# Designing a nanobody against a dynein light chain

The target is dynein light chain from Eucestoda.

Target sequence: MPHQKAVVKTTDMPDDMQQFVVEVAFAAIKTGADNQGIASYVRDAVRHEYPGNWHCIVGTNFGSEVIHGKRGLIFFKLDKHGILLFRTV

Starting nanobody, numbered sequentially along the chain: EVQLVESGGGLVQPGGSLRLSCAASGFKFRKRPMSWVRQAPGKGLEWVAVILNSGGLKDYVDSVKGRFTISRDNAKKSLYLQMNSLRAEDTAVYYCARLEFQGNEDGTLTRVRGQGTLVTVSS

Folding the sequences together gives this model.
């Protein structure tokens, strides 16, 4: 597989958590899922491995502002996909 | 140093089975999703299956669903692929792999993989 790039724009997650999230998002994209499918896959994977109420938004161009729990925010671009994942309480 | 060593490949007839193993070292195996990828002769790498940290969630490329099972043993730092009902199209070098995200450099995702194990499905 050729180079893929994930550009993290904002996060308070530790490095191993960032790696997990980026890796599962990449897997979701490789299944051929649309934006809804990617969001569902990423949220489900993260919810299974980390506690909290997780939310995920996927799109190509959007702004966002959220209130989130500790070590519970990441926004990154993976190719054309912008992926926001955050945890509440 | 990260090491991934695949084993269990071989020659098998159509309809047969093989179990691939991967021994991992040099990283926190239990904290990483793991994958199997394969490369058929003259073709690029194809993602085959992924398994999350705990082994609770698994996913497969459509062509192998129902025939292949990915599993892991975090205590033994080992990844497995049980391959049943093998077909000629499954002939490939199979690699144990994970992605490495280099967020402190240019954000490049690289595939870290072993040297592979050859599976040949032929009459």
């Amino acid at each position: 597989m050729p180079h893929q790039k994930a550009v993290v724009k904002t996060t308070d997650m530790p490095d191993d958590m960032q790696q997990f999230v980026v890796e599962v998002a990449f897997a979701a994209i490789k299944t051929g899922a649309d934006n809804q499918g990617i969001a569902s896959y990423v949220r489900d994977a993260v919810r299974h491995e980390y506690p909290g109420n997780w939310h995920c938004i996927v799109g190509t161009n959007f702004g966002s502002e959220v209130i989130h729990g500790k070590r519970g925010l990441i926004f990154f671009k993976l190719d054309k996909h912008g992926i926001l994942l955050f945890r509440t309480v | 140093e990260v090491q991934l060593v695949e084993s269990g490949g071989g020659l098998v007839q159509p309809g047969g089975s093989l179990r691939l193993s991967c021994a991992a070292s040099g990283f926190k195996f239990r904290k990483r999703p793991m994958s199997w990828v394969r490369q058929a002769p003259g073709k690029g790498l194809e993602w085959v299956a992924v398994i999350l940290n705990s082994g609770g969630l698994k996913d497969y490329v459509d062509s192998v669903k129902g025939r292949f099972t990915i599993s892991r043993d975090n205590a033994k730092k080992s990844l497995y692929l049980q391959m049943n009902s093998l077909r000629a199209e499954d002939t490939a070098v199979y690699y144990c792999a994970r992605l490495e995200f280099q967020g402190n450099e240019d954000g490049t995702l690289t595939r870290v993989r072993g040297q592979g194990t050859l599976v040949t499905v032929s009459s």

All structures and binding effects here are computed predictions that only experiments could confirm.

## 1. F101Y/R111L

F101Y/R111L ranks higher than the starting design and becomes the reference, the design on which the next variants are built and judged. In CDR3, Tyr101 keeps phenylalanine's packing against target Ala6, Gln19 and Val22 and its backbone hydrogen bond to Gln19, but loses Val8. Binder Arg111 grazes target Phe26, whereas leucine meets Met1, a plausible nonpolar partner. Either mutation could be responsible.

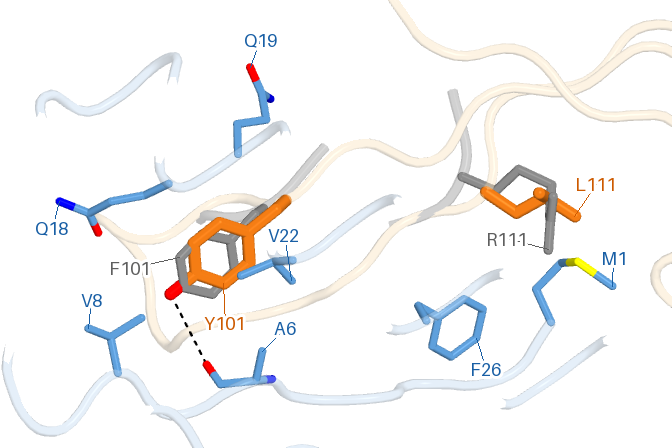
F101Y/R111L near target Met1, Ala6, Gln19 and Val22, with old side chains gray, new ones orange and target residues blue. Dashes in these pictures mark polar contacts in a single prediction; the text goes by what most predictions agree on, which may be fewer bonds.

## 2. E100P/T108N

E100P/T108N brings a predicted loss. Both original CDR3 residues are peripheral: Glu100 brushes target Gln19 and Glu23, and Thr108 brushes target Gln4 and Lys5. The variant cannot be placed reliably on the target, so distortion of the loop by proline is only a guess.

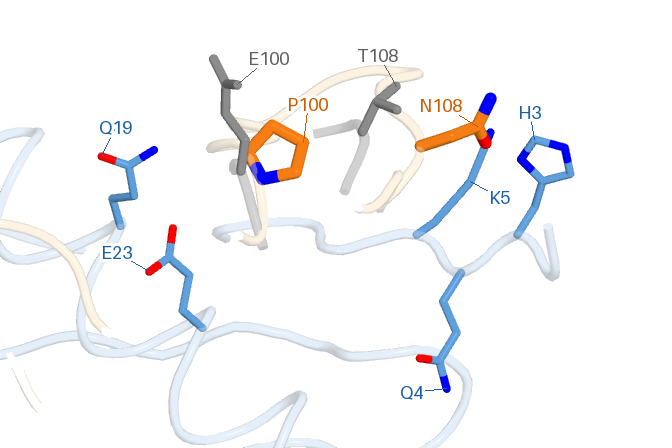
E100P/T108N near target Gln4, Lys5, Gln19 and Glu23.

## 3. P33S/S54H

P33S/S54H ranks about level with the reference and is not kept. In CDR1, Ser33 gives up proline's packing against target Phe20 and only skims Val24. In CDR2, His54 packs against target His48, replacing serine's hydrogen bond to it.

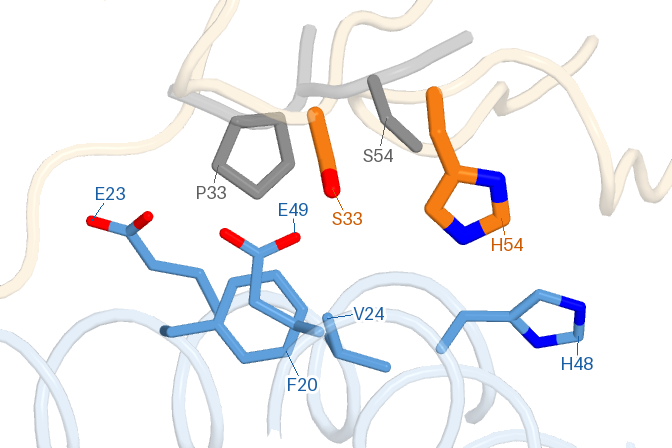
P33S/S54H beside target Phe20, Val24 and His48.

## 4. R32Q/G107L

R32Q/G107L produces a large predicted loss, with no dependable model of the complex. In the reference, CDR1 Arg32 forms a salt bridge with target Glu23, which neutral glutamine cannot reproduce. CDR3 Gly107 hydrogen-bonds backbone to backbone with Ala6 on a target strand, a close approach that leucine may obstruct.

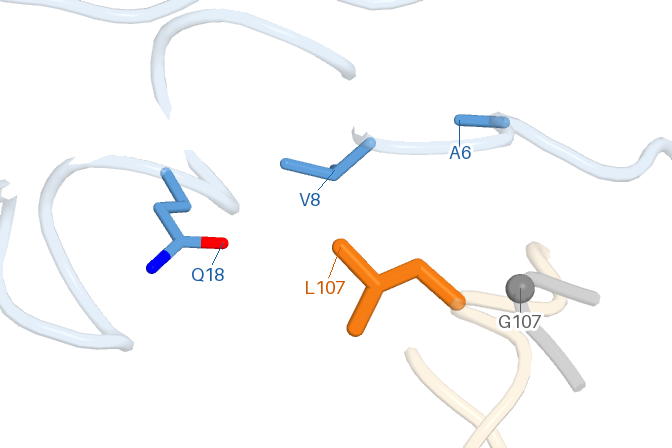
G107L beside target Ala6, Val8 and Gln18.

## 5. G107F/L109T

G107F/L109T ranks far lower, and its placement is uncertain. Phenylalanine may crowd the backbone pairing with target Ala6. CDR3 Leu109 bonds to the backbone of target Gln4 and packs against Gln4 and Phe26, a space that small, polar threonine would probably fill less well.

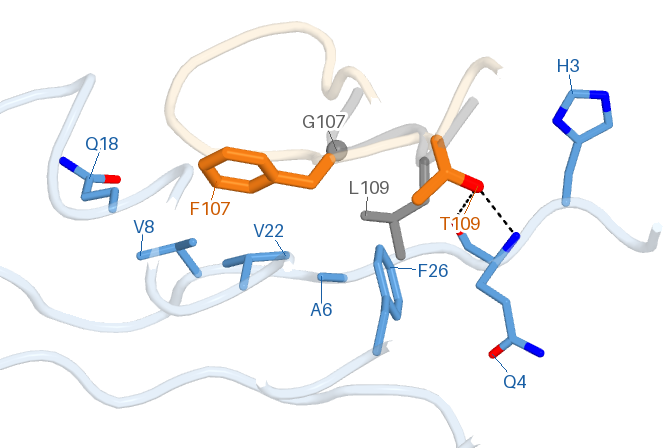
G107F/L109T near target Gln4, Ala6 and Phe26.

## 6. R32N/L52H

For R32N/L52H, the predicted loss is large. Asparagine removes the charge that pairs with target Glu23, while histidine puts a polar ring where CDR2 Leu52 rests against target Ala45. No trustworthy structure emerges, and the two effects cannot be separated.

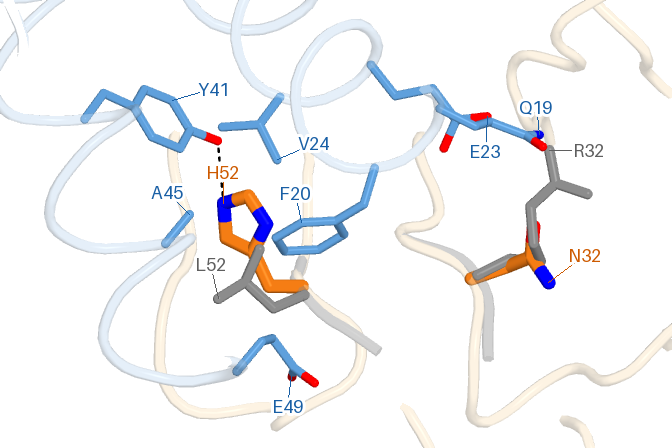
R32N/L52H near target Phe20, Glu23 and Ala45.

## 7. N53P/L109I

N53P/L109I gives a predicted gain and becomes the reference. In CDR2, Pro53 trades asparagine's hydrogen bond to target Glu49 for packing against Phe20 and Glu49. Binder Ile109 keeps leucine's contacts and adds target Val22 and Leu78, suggesting that its branching suits this hydrophobic patch. Framework Trp47 also reaches target Thr31.

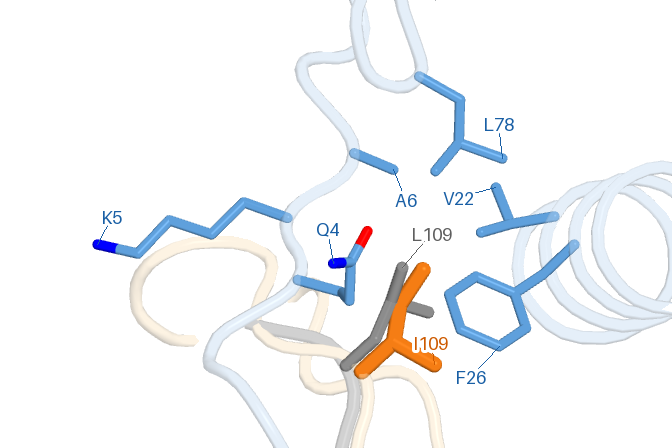
L109I among target Gln4, Val22, Phe26 and Leu78.

## 8. K58F/E100K

K58F/E100K ranks lower. CDR2 Phe58 loses lysine's faint contact with target Tyr41, and binder Lys100 merely grazes target Glu23. Although binder Arg98 gains a salt bridge to Glu23, binder Trp47 and Val50 lose packing against target Phe26, Thr31 and Tyr41, so the cost may be indirect.

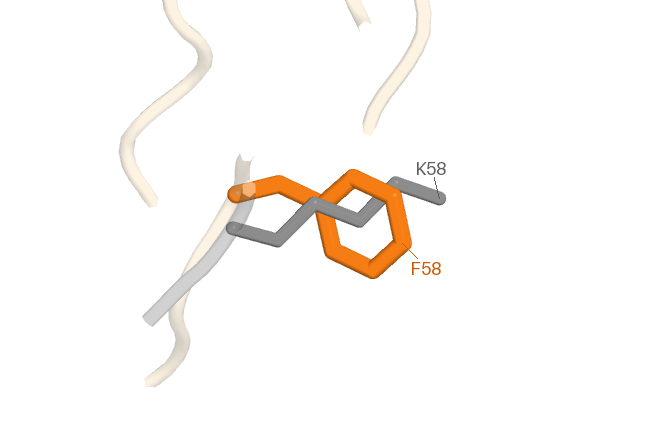
K58F, with no target residue close enough to draw.

## 9. Y101H/L111H

A large predicted loss follows from Y101H/L111H. In this reference, binder Tyr101 lies against target Ala6, Gln19, Val22 and Glu23, with a backbone hydrogen bond to Glu23. The smaller, more polar histidine only brushes Gln19. Binder His111 skims target Met1 and Phe26 where leucine has no stable contact, making position 101 the likelier cause.

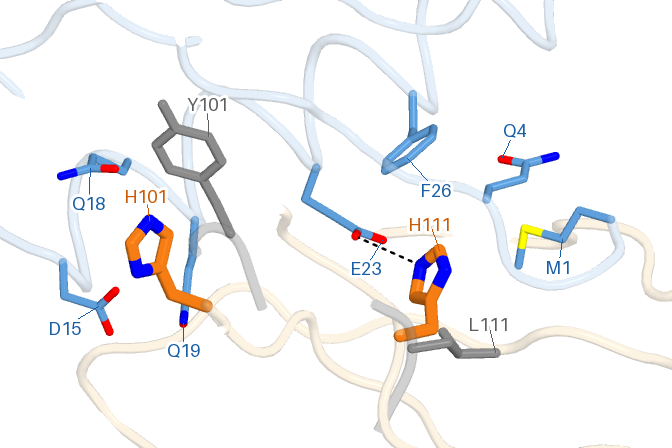
Y101H/L111H near target Met1, Gln19, Glu23 and Phe26, with the old binder laid onto the new pose.

## 10. L52N/T108S

L52N/T108S leaves the ranking essentially unchanged, so the reference stays. Binder Asn52 loses leucine's packing against target Phe20 and His48 but hydrogen-bonds to Glu49 and the Ala45 backbone. These bonds may offset that packing and other losses, including the salt bridge from binder Asp106 to target Lys5. Binder Ser108 remains peripheral.

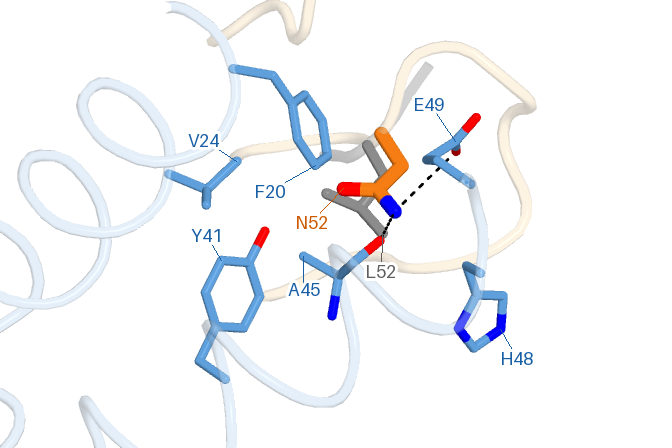
L52N among target Phe20, Ala45, His48 and Glu49.

## 11. E100S/Y101L

With E100S/Y101L, the design ranks lower. Binder Ser100 stays as marginal as glutamate, while Leu101 retains only the packing against target Gln19. Leucine apparently cannot cover the surface that a flat aromatic ring does, and small additions elsewhere do not compensate.

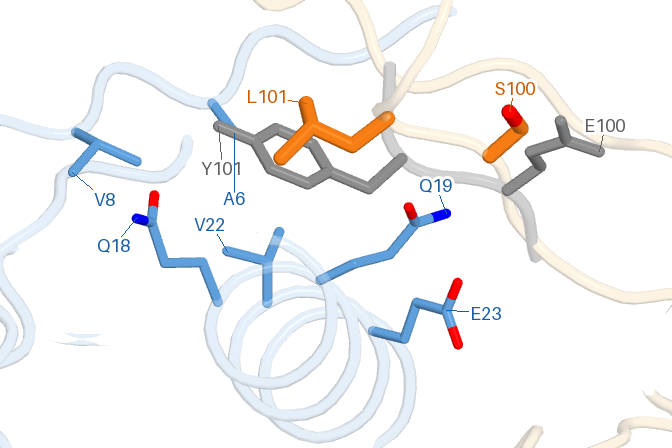
E100S/Y101L near target Ala6, Gln19, Val22 and Glu23.

## 12. P53N/T108S

P53N/T108S is a predicted loss. Binder Asn53 recovers its hydrogen bond to target Glu49 but loses Phe20, and neighbouring Leu52 parts from target His48. Since T108S leaves its own contacts unchanged and also appears in neutral variant 10, removing proline is the more probable cause.

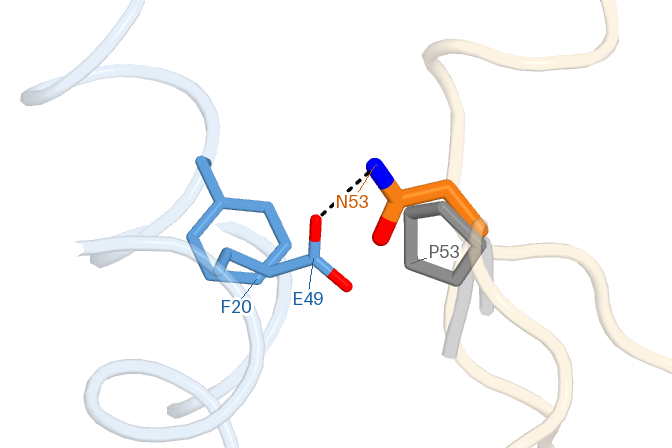
P53N beside target Phe20 and Glu49.

## 13. E100N/G103P

E100N/G103P ranks higher, and both mutations are carried forward. CDR3 Gly103 has no lasting contact, whereas proline sits against Asp15, Gln18 and Gln19 on a target helix and may also stiffen the loop. Binder Asn100 remains marginal. The new packing plausibly outweighs the lost contacts of binder Asp106 with target Lys5 and binder Ile109 with target Gln4.

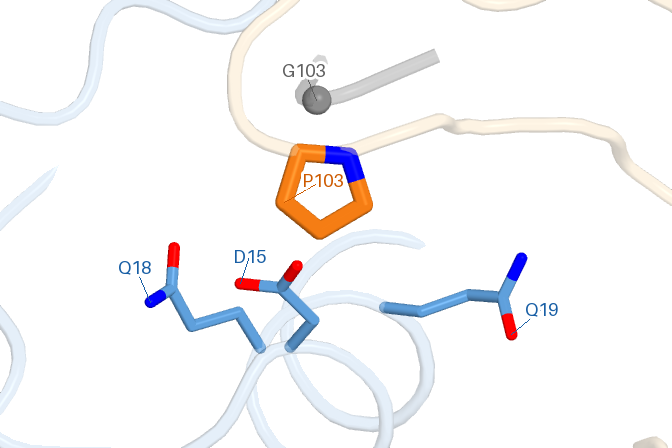
G103P beside target Asp15, Gln18 and Gln19.

## 14. P33L/P103I

P33L/P103I results in a predicted loss. Binder Leu33 packs against target Val24 instead of Phe20. Binder Ile103 keeps target Asp15 and Gln18 but loses Gln19, along with proline's backbone restraint. Packing also disappears between binder Pro53 and target Glu49, and between binder Ile109 and target Val22.

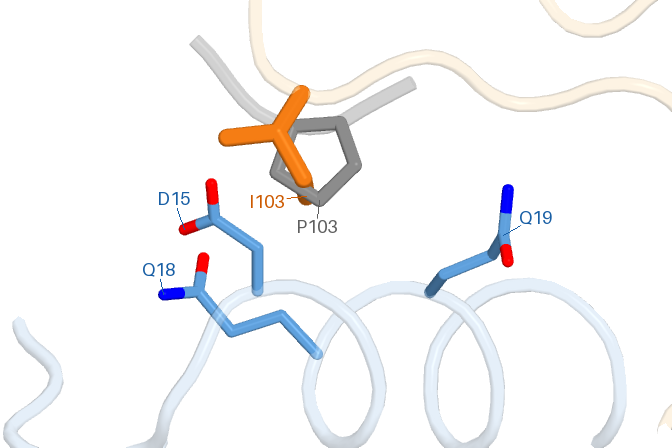
P103I beside target Asp15, Gln18 and Gln19.

## 15. P33L/T110P

P33L/T110P yields a predicted gain and is the new reference. Binder Leu33 again meets target Val24. CDR3 Pro110 loses threonine's faint contact with target Met1 but may reshape the loop: binder Asn100 gains a backbone hydrogen bond to target Glu23, and binder Thr108 packs against target Lys5. Meanwhile, binder Ile109 loses its bond to target Gln4 and its packing against Val22.

P33L thus appears in both a predicted loss and a predicted gain, suggesting that its partner mutations make the difference.

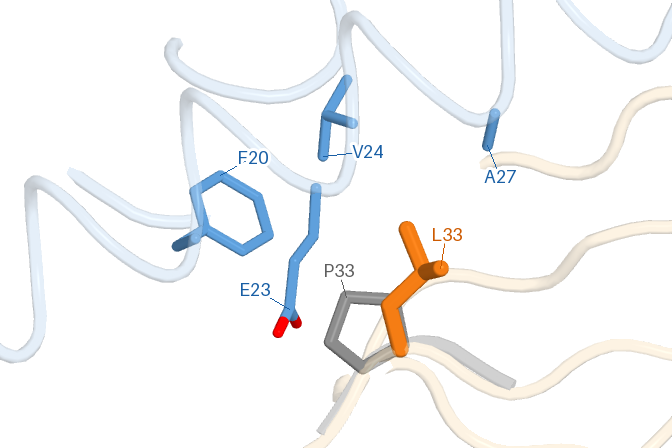
P33L near target Phe20, Glu23, Val24 and Ala27.

## 16. G56N/Y101T

G56N/Y101T ranks far lower. Binder Thr101 hydrogen-bonds to and packs against target Gln19 but seems too short to reach Ala6, Val22 and Glu23. In CDR2, Asn56 replaces glycine's backbone hydrogen bond to target His48 with packing, while binder Leu52 and Leu57 lose that histidine. Both sites may contribute.

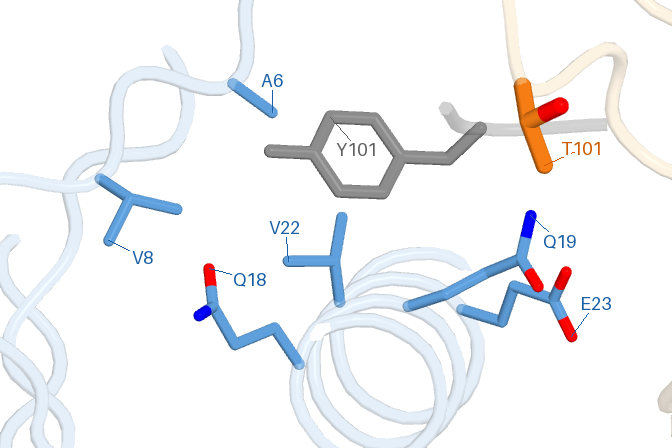
Y101T near target Ala6, Gln19, Val22 and Glu23.

## 17. Y101L/N104Y

Y101L/N104Y carries a large predicted loss. Binder Leu101 packs against target Gln19, Val22 and Glu23 but lacks tyrosine's Ala6 contact and backbone hydrogen bonds. CDR3 Tyr104 forfeits asparagine's hydrogen bond to target Asp15 and finds no replacement, which may explain a steeper drop than in variant 11.

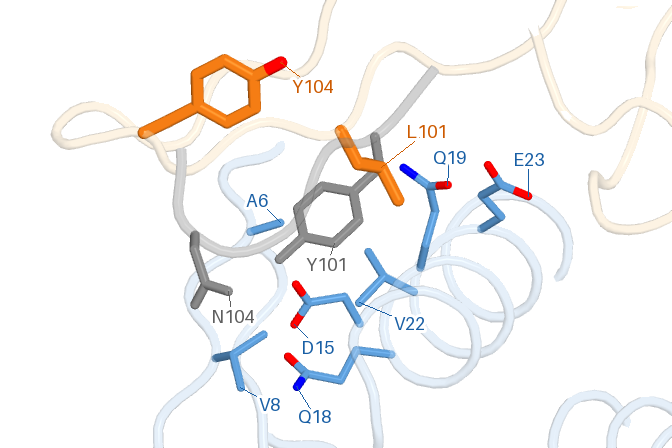
Y101L/N104Y near target Ala6, Asp15, Gln19 and Glu23.

## 18. Y101H/G107L

Y101H/G107L ranks far lower than the reference. Binder His101 holds target Gln19 and Glu23 but loses Ala6, Val22 and the backbone hydrogen bond to Glu23. Binder Leu107 loses the backbone pairing with target Ala6, consistent with crowding. A new salt bridge from binder Lys31 to target Asp16 does not compensate.

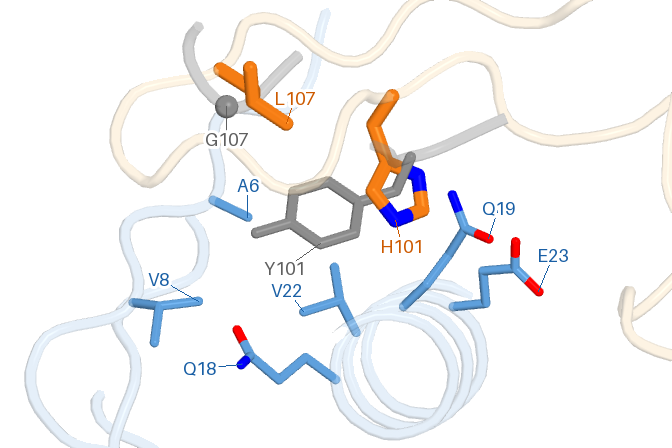
Y101H/G107L near target Ala6, Gln19, Val22 and Glu23.

## The final design and what the target favors

Variant 15 is the best overall and ranks far higher than the start, with a confidently predicted interface. It carries P33L/N53P/E100N/F101Y/G103P/L109I/T110P/R111L.

Final sequence: EVQLVESGGGLVQPGGSLRLSCAASGFKFRKRLMSWVRQAPGKGLEWVAVILPSGGLKDYVDSVKGRFTISRDNAKKSLYLQMNSLRAEDTAVYYCARLNYQPNEDGTIPLVRGQGTLVTVSS

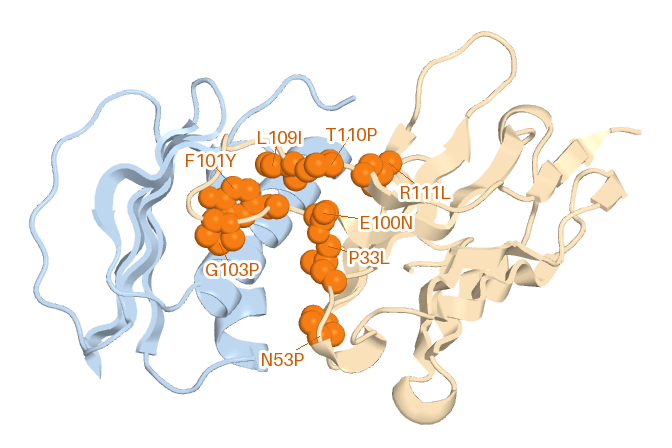
The whole final complex, with the target pale blue, the binder pale orange and side chains that differ from the start as orange spheres.

Because mutations come in pairs, preferences at single positions are inferences. In CDR3, the predictions favor a large aromatic residue at 101, spanning target Ala6, Gln19, Val22 and Glu23, and glycine at 107 for backbone pairing with Ala6. They also favor proline at 103 against the target helix and a hydrophobic residue such as isoleucine at 109 against target Phe26. Proline at 110 may help through loop shape.

In CDR1, they favor arginine at 32 opposite target Glu23, while 33 accepts leucine against target Val24. In CDR2, they favor proline at 53 against target Phe20 and Glu49, and allow either leucine packing or asparagine hydrogen bonds at 52.

The predictions argue against histidine, leucine or threonine at binder position 101, bulk at 107, and removing the positive charge at 32. A new salt bridge elsewhere is not enough in either variant where one appears alongside lost packing.